A nanobody against a Streptomyces leucine-rich repeat protein

A binder on a leucine-rich repeat has to work with the side chains that project from its strands and connecting loops, since the leucines themselves mostly face inward. Covering that surface means displacing water, so buried polar groups need new partners and nonpolar ones need a close fit. The target here is a leucine-rich repeat domain-containing protein from Streptomyces, possibly just one domain of it, and the binder is a nanobody (VHH). All structures and binding effects described here are computed, and none is measured.

Target sequence: MLEYLVLDNTDVVDLQPLRELRCLTFLSAAGTDVLDIADVPESLEQLSLSQTKVSDIARVRSLTSLRRINLDYAPVRDLRPLSDVPTLKYVSLLQAQAGIPEDLELRGVEVNYRSWPAW

Starting nanobody: QVKLEESGGGLVQAGGSLRLSCAASERRLSRNAMAWFRQAPGAEREFVAVINAILGLTYYADSVKGRFTISRDNAKVTVYLQMNNLKREDTAVYFCAVLRNLNRPPRPSNMDYWGQGTQVTVSS

Modelled complex:
Amino acid sequence: MLEYLVLDNTDVVDLQPLRELRCLTFLSAAGTDVLDIADVPESLEQLSLSQTKVSDIARVRSLTSLRRINLDYAPVRDLRPLSDVPTLKYVSLLQAQAGIPEDLELRGVEVNYRSWPAW
Amino acid sequence: QVKLEESGGGLVQAGGSLRLSCAASERRLSRNAMAWFRQAPGAEREFVAVINAILGLTYYADSVKGRFTISRDNAKVTVYLQMNNLKREDTAVYFCAVLRNLNRPPRPSNMDYWGQGTQVTVSS
């Protein structure tokens, strides 16, 4: 049973094949042209969308095990869906991307704000 | 095969301006950072400017801040370097490069693809 998948820096666009990976707990699609995360499995605990084209993260509301999400450099403008993920413990994003919903900080979600440049 | 093609170099008088262009052969590079480096005769290749394609963030070497502007055509995989108030010390071969891992500094050893370079010569 596949539990861990890294697609980083590939030419992947379509995540539909991942729908059936019910044991998948870690997915990274960093540095890909992925736009749409509707097909990521609900079993995910960790999701990296760094340097993707993803802008709509409403799917996270269905990710009932999600603990960690990386949105660094992704064009997400609305982070409110993260408020509907009670299991969430960690978010990574650039300070310039979007404001974190206030309730996440109040309930102790760790927010890692990255600066550009990071060096 | 990824190809980067620089253009716009040439001879210019001190105080003048030039605009460099770099076109990438593959649209998938639109999610990466693109950078300009330069190499003067007998010197090491040095960083000039970088632009993050997704968010449009820029960063400049101190020696060019306020004089050079990096920009990008959102519809094309093309990066530009507008060079104003050119000085003799700006004379170099200018290289376009691609940085795929945005968490790494834009050093020559971290770049994934390089162009062939275009000569810029600033006369006094």
């Amino acid at each position: 049973m596949l539990e861990y998948l890294v697609l980083d820096n590939t030419d992947v666009v379509d995540l539909q094949p991942l729908r059936e990976l019910r044991c998948l707990t870690f997915l990274s699609a960093a540095g890909t042209d992925v736009l749409d995360i509707a097909d990521v499995p609900e079993s995910l605990e960790q999701l990296s969308l760094s340097q993707t084209k993803v802008s709509d993260i409403a799917r996270v509301r269905s990710l009932t095990s999600l603990r960690r999400i990386n949105l660094d450099y992704a064009p997400v403008r609305d982070l409110r869906p993260l408020s509907d993920v009670p299991t969430l413990k960690y978010v990574s994003l650039l300070q310039a991307q979007a404001g974190i919903p206030e309730d996440l900080e109040l309930r102790g979600v760790e927010v890692n704000y990255r600066s550009w440049p990071a060096w | 095969q990824v190809k980067l093609e620089e253009s716009g170099g040439g001879l210019v008088q001190a105080g003048g301006s030039l605009r460099l262009s770099c076109a990438a052969s593959e649209r998938r590079l639109s999610r990466n950072a693109m950078a300009w480096f330069r190499q003067a005769p007998g010197a090491e290749r040095e960083f000039v400017a970088v632009i993050n394609a997704i968010l449009g963030l820029t960063y400049y070497a101190d020696s060019v801040k306020g004089r050079f502007t990096i920009s990008r055509d959102n519809a094309k995989v093309t990066v530009y370097l507008q060079m104003n108030n050119l000085k003799r010390e700006d004379t170099a071969v200018y290289f376009c490069a691609v940085l795929r891992n945005l968490n790494r500094p834009p050093r020559p050893s971290n770049m994934d693809y390089w162009g062939q370079g275009t000569q810029v010569t600033v006369s006094s």

Residues are numbered sequentially along each chain, with no antibody numbering scheme. Every swap is in the nanobody, and each candidate is built on and compared with the incumbent, the best design so far. The first incumbent is the starting nanobody, which the prediction cannot place on the target with confidence.

The first candidate combines R31K in CDR1 with N103D in CDR3. According to the prediction, the pair makes the binder worse at holding the target. One swap keeps a positive charge on a smaller head group, and the other turns an amide into an acid. Neither design has a reliable pose, so contacts cannot explain the difference, and the candidate is dropped.

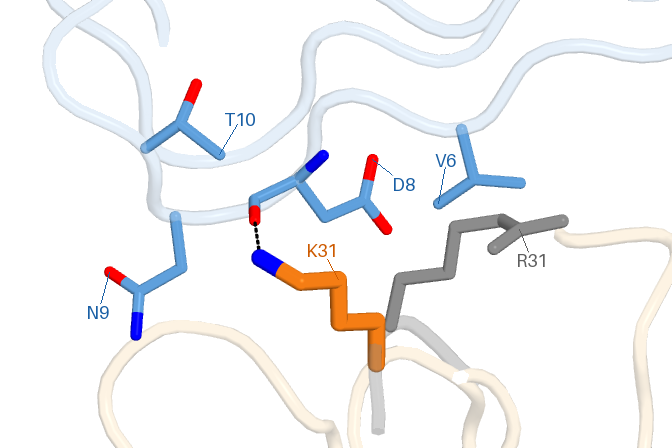
R31K near target Val6, Asp8, Asn9 and Thr10, with the old binder laid onto the new pose; in the close-ups the old side chain is gray, the new one orange and the target's residues blue. Here and below, any dashes link polar atoms that lie close in one sampled model; only those that persist from model to model count as bonds in the text.

Under L102T and P105G, both in CDR3, predicted affinity goes down. Threonine offers less nonpolar surface than leucine, and glycine frees a backbone that proline restrains. Either could be costly, but the pose remains uncertain, and the starting design stays.

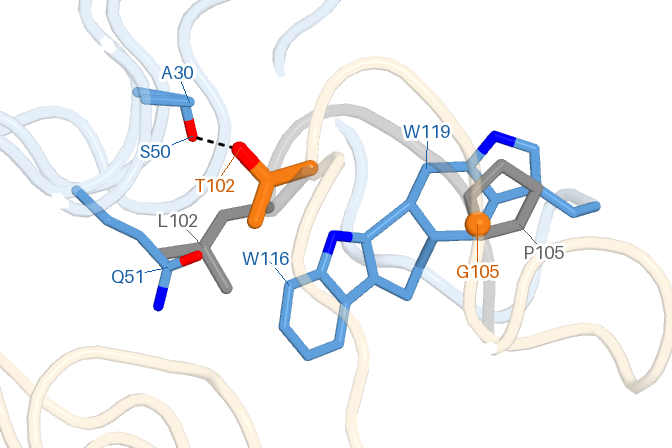
L102T and P105G with target Ala30, Ser50, Gln51, Trp116 and Trp119, the old binder laid onto the new pose.

R31K on its own weakens predicted binding and is set aside. Again there is no trustworthy pose to read. Since lysine preserves the charge, the inference is that arginine offers something more, perhaps its reach or its flat, hydrogen-bonding guanidinium group.

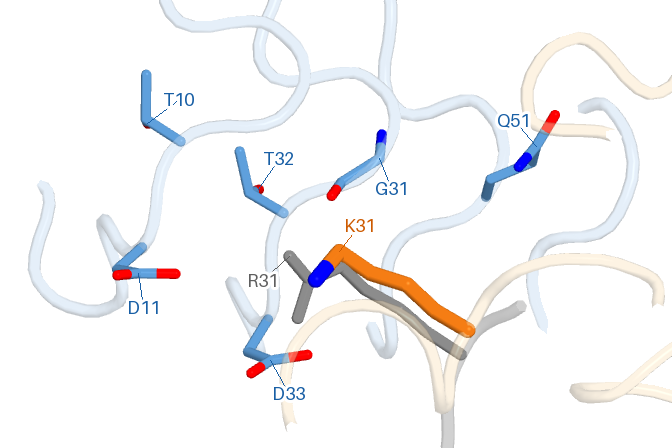
R31K with target Thr10, Asp11, Gly31, Thr32, Asp33 and Gln51.

The variant with S30D in CDR1 and N103D in CDR3 gives a large predicted gain in affinity. A confident pose now appears. Binder Asp30 forms a salt bridge with target Lys53, although it also lies near the like charge of target Asp33. Binder Asp103 hydrogen-bonds to target Tyr73 and forms a salt bridge with target Arg114. The neutral serine and asparagine could not form such ion pairs, which plausibly anchor both loops. Neither swap is tried alone, so they share the credit, and both are carried forward in the new incumbent.

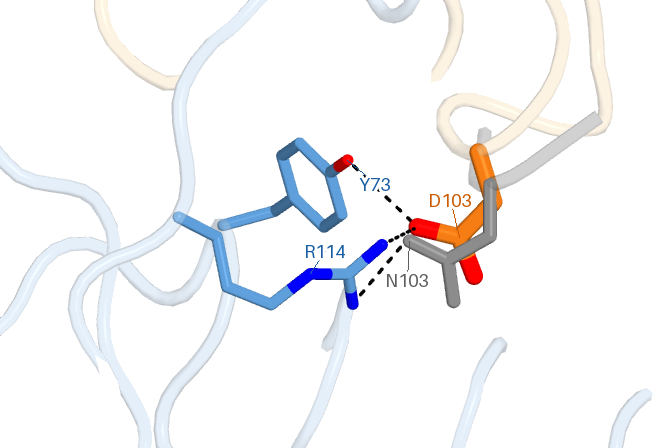
N103D with target Tyr73 and Arg114.

Binding-wise, the R31L variant is predicted to be impaired. In the incumbent, binder Arg31 lies against target Gly31, Thr32 and Asp33, hydrogen-bonding to the Gly31 backbone and forming a salt bridge with Asp33. Leucine still touches target Thr32 and Asp33, reaches Thr52 and Lys53, and bonds through its backbone to Gln51. Binder Arg104 also gains a backbone hydrogen bond to target Trp119. These additions apparently do not repay the loss of arginine's polar contacts, and Arg31 stays.

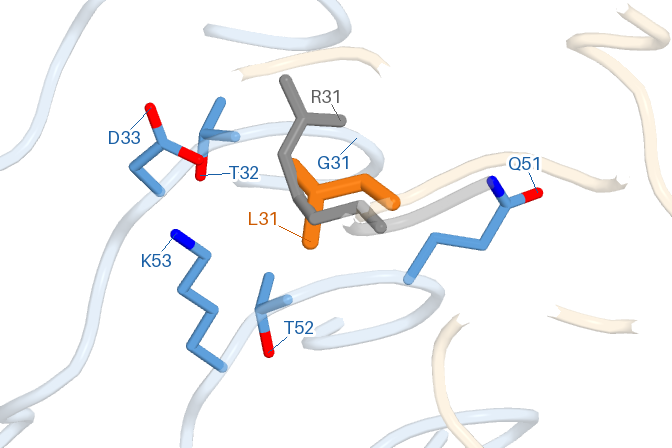
R31L with target Gly31, Thr32, Asp33, Gln51, Thr52 and Lys53.

According to the prediction, R31W leaves the binder worse at holding the target. The bulky indole finds no stable contact in place of arginine's, and the neighboring binder Asp30 loses its salt bridge with target Lys53. A new hydrogen bond from binder Asn101 to target Gln51 does not appear to compensate. The incumbent stands.

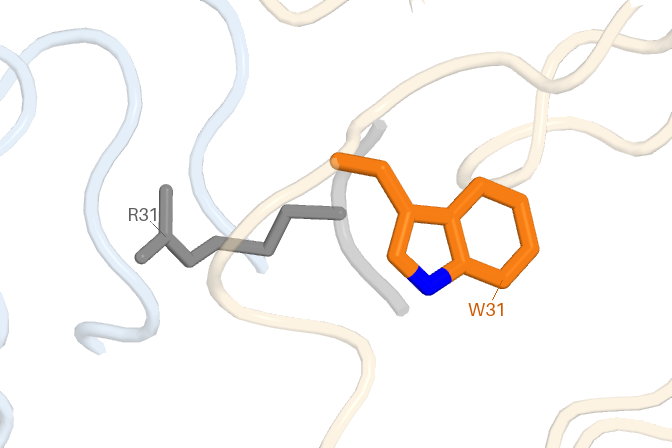
R31W with the old binder laid onto the new pose and no target residue close enough to draw.

Under L55S in CDR2 and L102M in CDR3, predicted affinity falls sharply. In the incumbent, binder Leu55 rests on target Tyr73 and Pro75. Binder Leu102 lies against target Gln51 and Tyr73, with backbone hydrogen bonds to Tyr73 and Trp116. The candidate cannot be placed reliably and is dropped. A small polar serine and a more flexible methionine may both cover the tyrosine ring less well, but their effects cannot be separated.

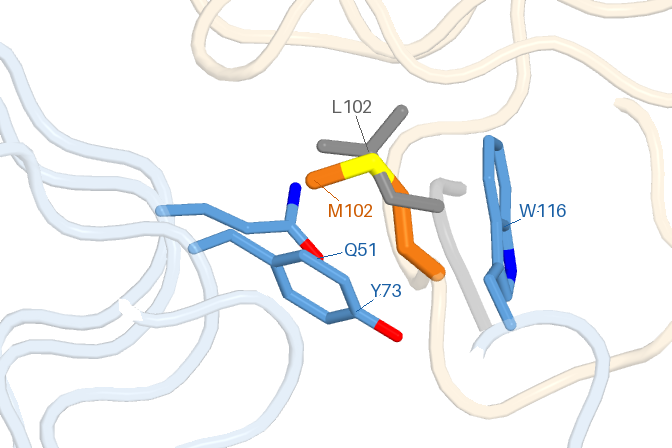
L102M with target Gln51, Tyr73 and Trp116.

The CDR2 pair L57F and Y59D greatly weakens predicted binding. Binder Leu57 normally contacts target Ala96 and Trp116, while binder Tyr59 sits against target Pro117 and Trp119. With the swaps, the pose becomes uncertain. Phenylalanine may crowd its site, and aspartate puts a charge where a ring met nonpolar surface. Neither is kept.

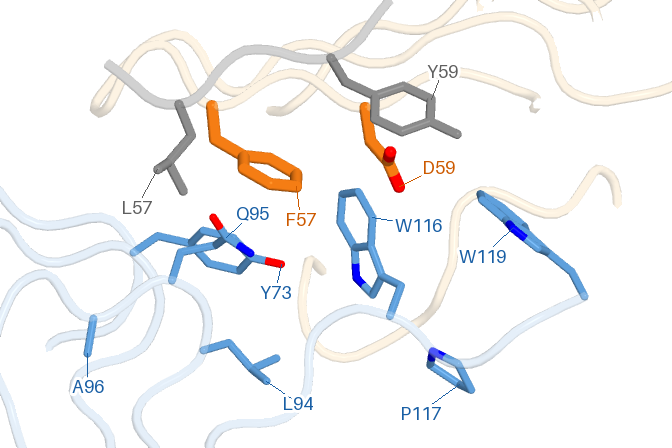
L57F and Y59D with target Tyr73, Leu94, Gln95, Ala96, Trp116, Pro117 and Trp119.

Combining I51A in CDR2 with L102I in CDR3 gives a predicted loss of affinity. Binder Ile51 only grazes target Trp116, and alanine makes no lasting contact. Binder Ile102 keeps the packing on target Gln51 and Tyr73 and the backbone bond to Trp116, but loses the one to Tyr73. Elsewhere, binder Leu57 leaves target Ala96, while binder Tyr59 gains contact with target Trp116 and binder Arg104 gains a backbone bond to target Trp119. This suggests a shifted, less favorable fit that either swap could cause, and the incumbent remains.

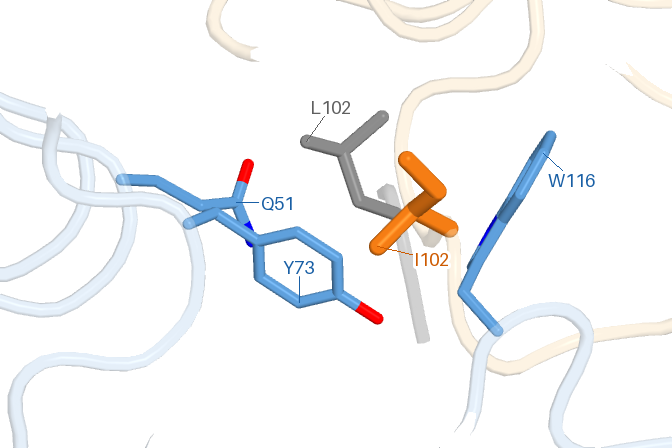
L102I with target Gln51, Tyr73 and Trp116.

Binding-wise, the R31Y variant is predicted to be severely impaired. Tyrosine cannot reproduce the salt bridge from binder Arg31 to target Asp33, and the confident pose disappears. Taken with lysine, leucine and tryptophan, this suggests that the position needs arginine's combination of charge, shape and hydrogen bonding. Arg31 is retained.

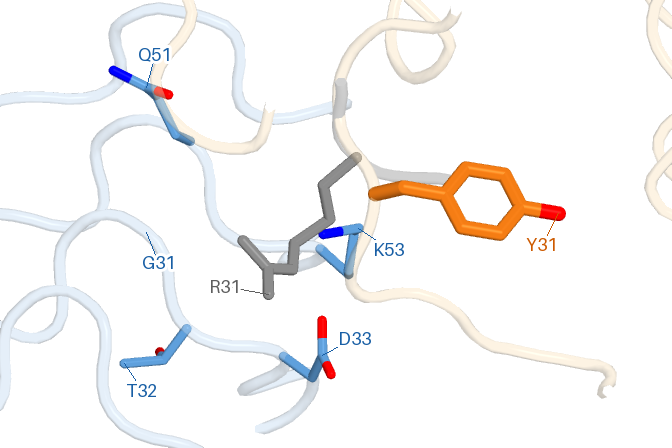
R31Y with target Gly31, Thr32, Asp33, Gln51 and Lys53.

According to the prediction, I54Y with L55V in CDR2 makes the binder much worse at holding the target. Binder Ile54 and Leu55 both rest on target Pro75, with Leu55 also covering Tyr73, whereas the candidate has no dependable pose. Enlarging one side chain while shortening its neighbor plausibly spoils their joint fit, so the originals stay.

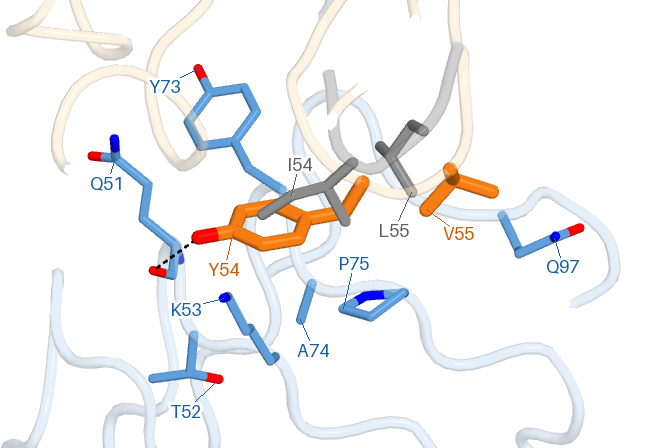
I54Y and L55V with target Gln51, Thr52, Lys53, Tyr73, Ala74, Pro75 and Gln97.

Under V50W and Y59V, also in CDR2, predicted affinity drops steeply. Binder Val50 touches target Trp116, and binder Tyr59 covers target Pro117 and Trp119. Tryptophan may be too large for the first spot and valine too short for the second, though the resulting pose is too uncertain to confirm either idea. The pair is discarded.

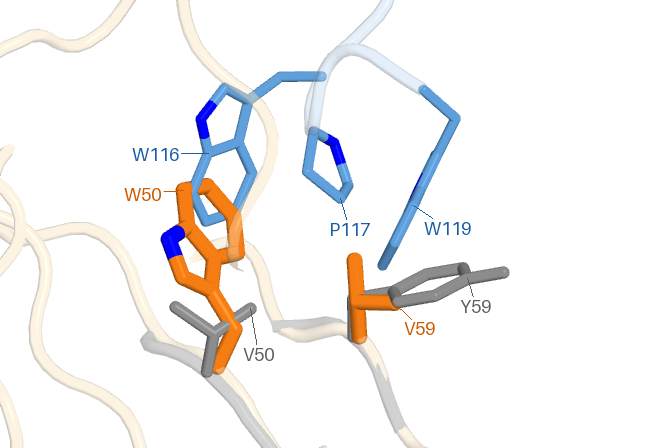
V50W and Y59V with target Trp116, Pro117 and Trp119, the variant laid onto the earlier design's pose.

N52I in CDR2 improves predicted binding. Binder Asn52 already lies against target Trp116, and isoleucine keeps that contact with a hydrocarbon side chain, which is probably cheaper to bury against an indole than an amide is. Other contacts appear too: binder Arg28 forms a salt bridge with target Asp33, binder Arg31 reaches target Thr52, and binder Ile54 meets target Lys53. This candidate becomes the incumbent.

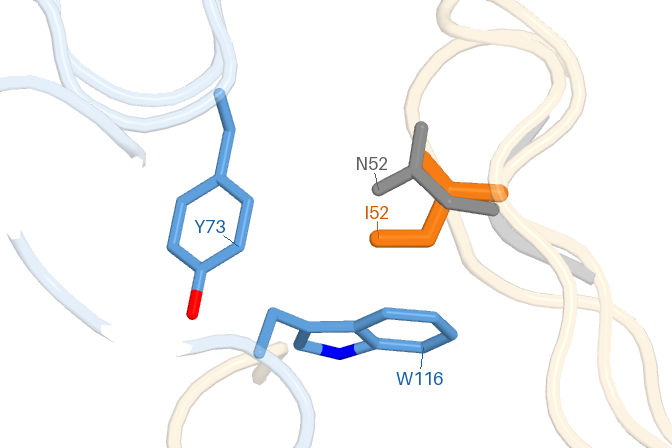
N52I with target Tyr73 and Trp116.

The variant with A53L in CDR2 and R107I in CDR3 gives a predicted gain in affinity. Binder position 53 makes no consistent target contact as either alanine or leucine. Binder Arg107 makes none either, and its isoleucine replacement only brushes target Trp119. Binder Arg31 adds packing against target Gln51. These small changes do not clearly explain the gain or assign it to one swap, and both go forward into the new incumbent.

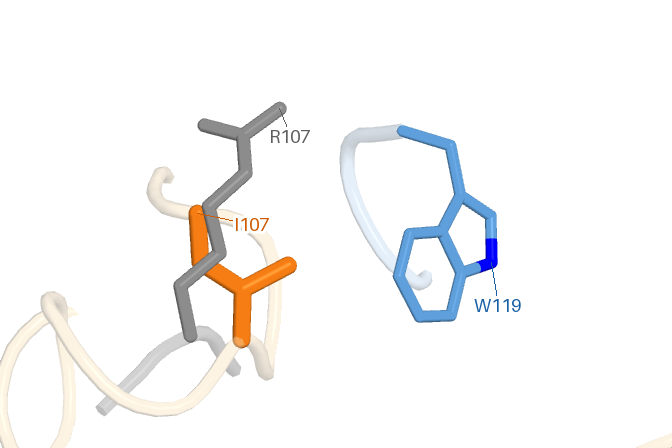
R107I with target Trp119.

Binding-wise, the variant with R100S and L102T in CDR3 is predicted to be badly impaired. In the incumbent, binder Arg100 makes a backbone hydrogen bond to target Gln51, and binder Leu102 packs against Gln51 and Tyr73 and bonds through its backbone to Tyr73. The candidate has no reliable pose and is dropped. Serine could in principle keep a backbone bond, so altered loop shape or lost leucine packing is a plausible cause.

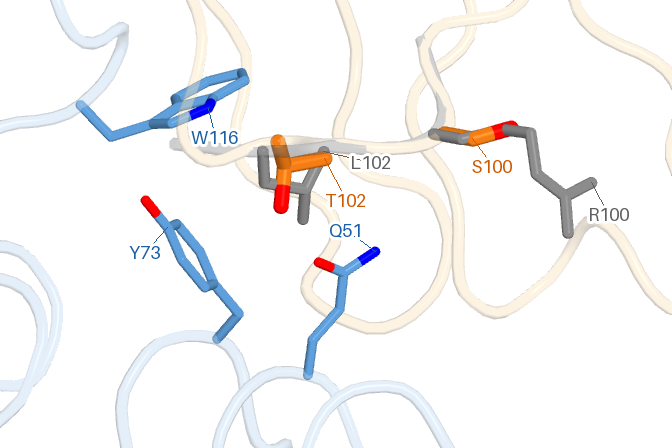
R100S and L102T with target Gln51, Tyr73 and Trp116, the variant laid onto the earlier design's pose.

The best design overall carries S30D, N52I, A53L, N103D and R107I. It has a confidently modelled interface and is predicted to bind far better than the start.

Final nanobody: QVKLEESGGGLVQAGGSLRLSCAASERRLDRNAMAWFRQAPGAEREFVAVIILILGLTYYADSVKGRFTISRDNAKVTVYLQMNNLKREDTAVYFCAVLRNLDRPPIPSNMDYWGQGTQVTVSS

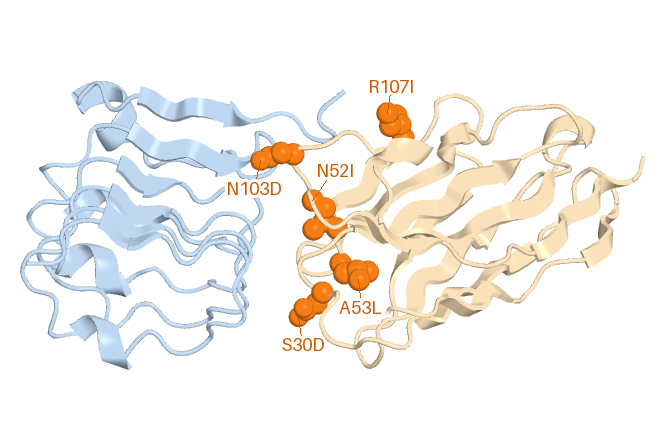
The whole final complex, with the target pale blue, the binder pale orange and the side chains that differ from the start as orange spheres.

The predictions favor a binder that matches the target's charges and covers its exposed rings. Acids at binder positions 30 and 103 pair with target Lys53 and Arg114, while binder Arg28 and Arg31 engage target Asp33. Position 31 does best as arginine, with lysine, leucine and aromatic replacements all disfavored.

Around target Tyr73, Pro75 and Trp116, the predictions favor aliphatic side chains: binder Val50, Ile52, Ile54, Leu55, Leu57 and Leu102. Target Pro117, Ala118 and Trp119 are met by rings, namely binder Tyr59, Pro105, Pro106 and framework Phe47. The backbone bonds from binder Arg100 and Leu102 to target Gln51 and Tyr73 also look worth preserving. The changes to avoid appear to be bulky aromatics in place of the CDR2 aliphatics, small or polar residues at 55 and 59, and replacements for Leu102, although that evidence comes entirely from paired swaps.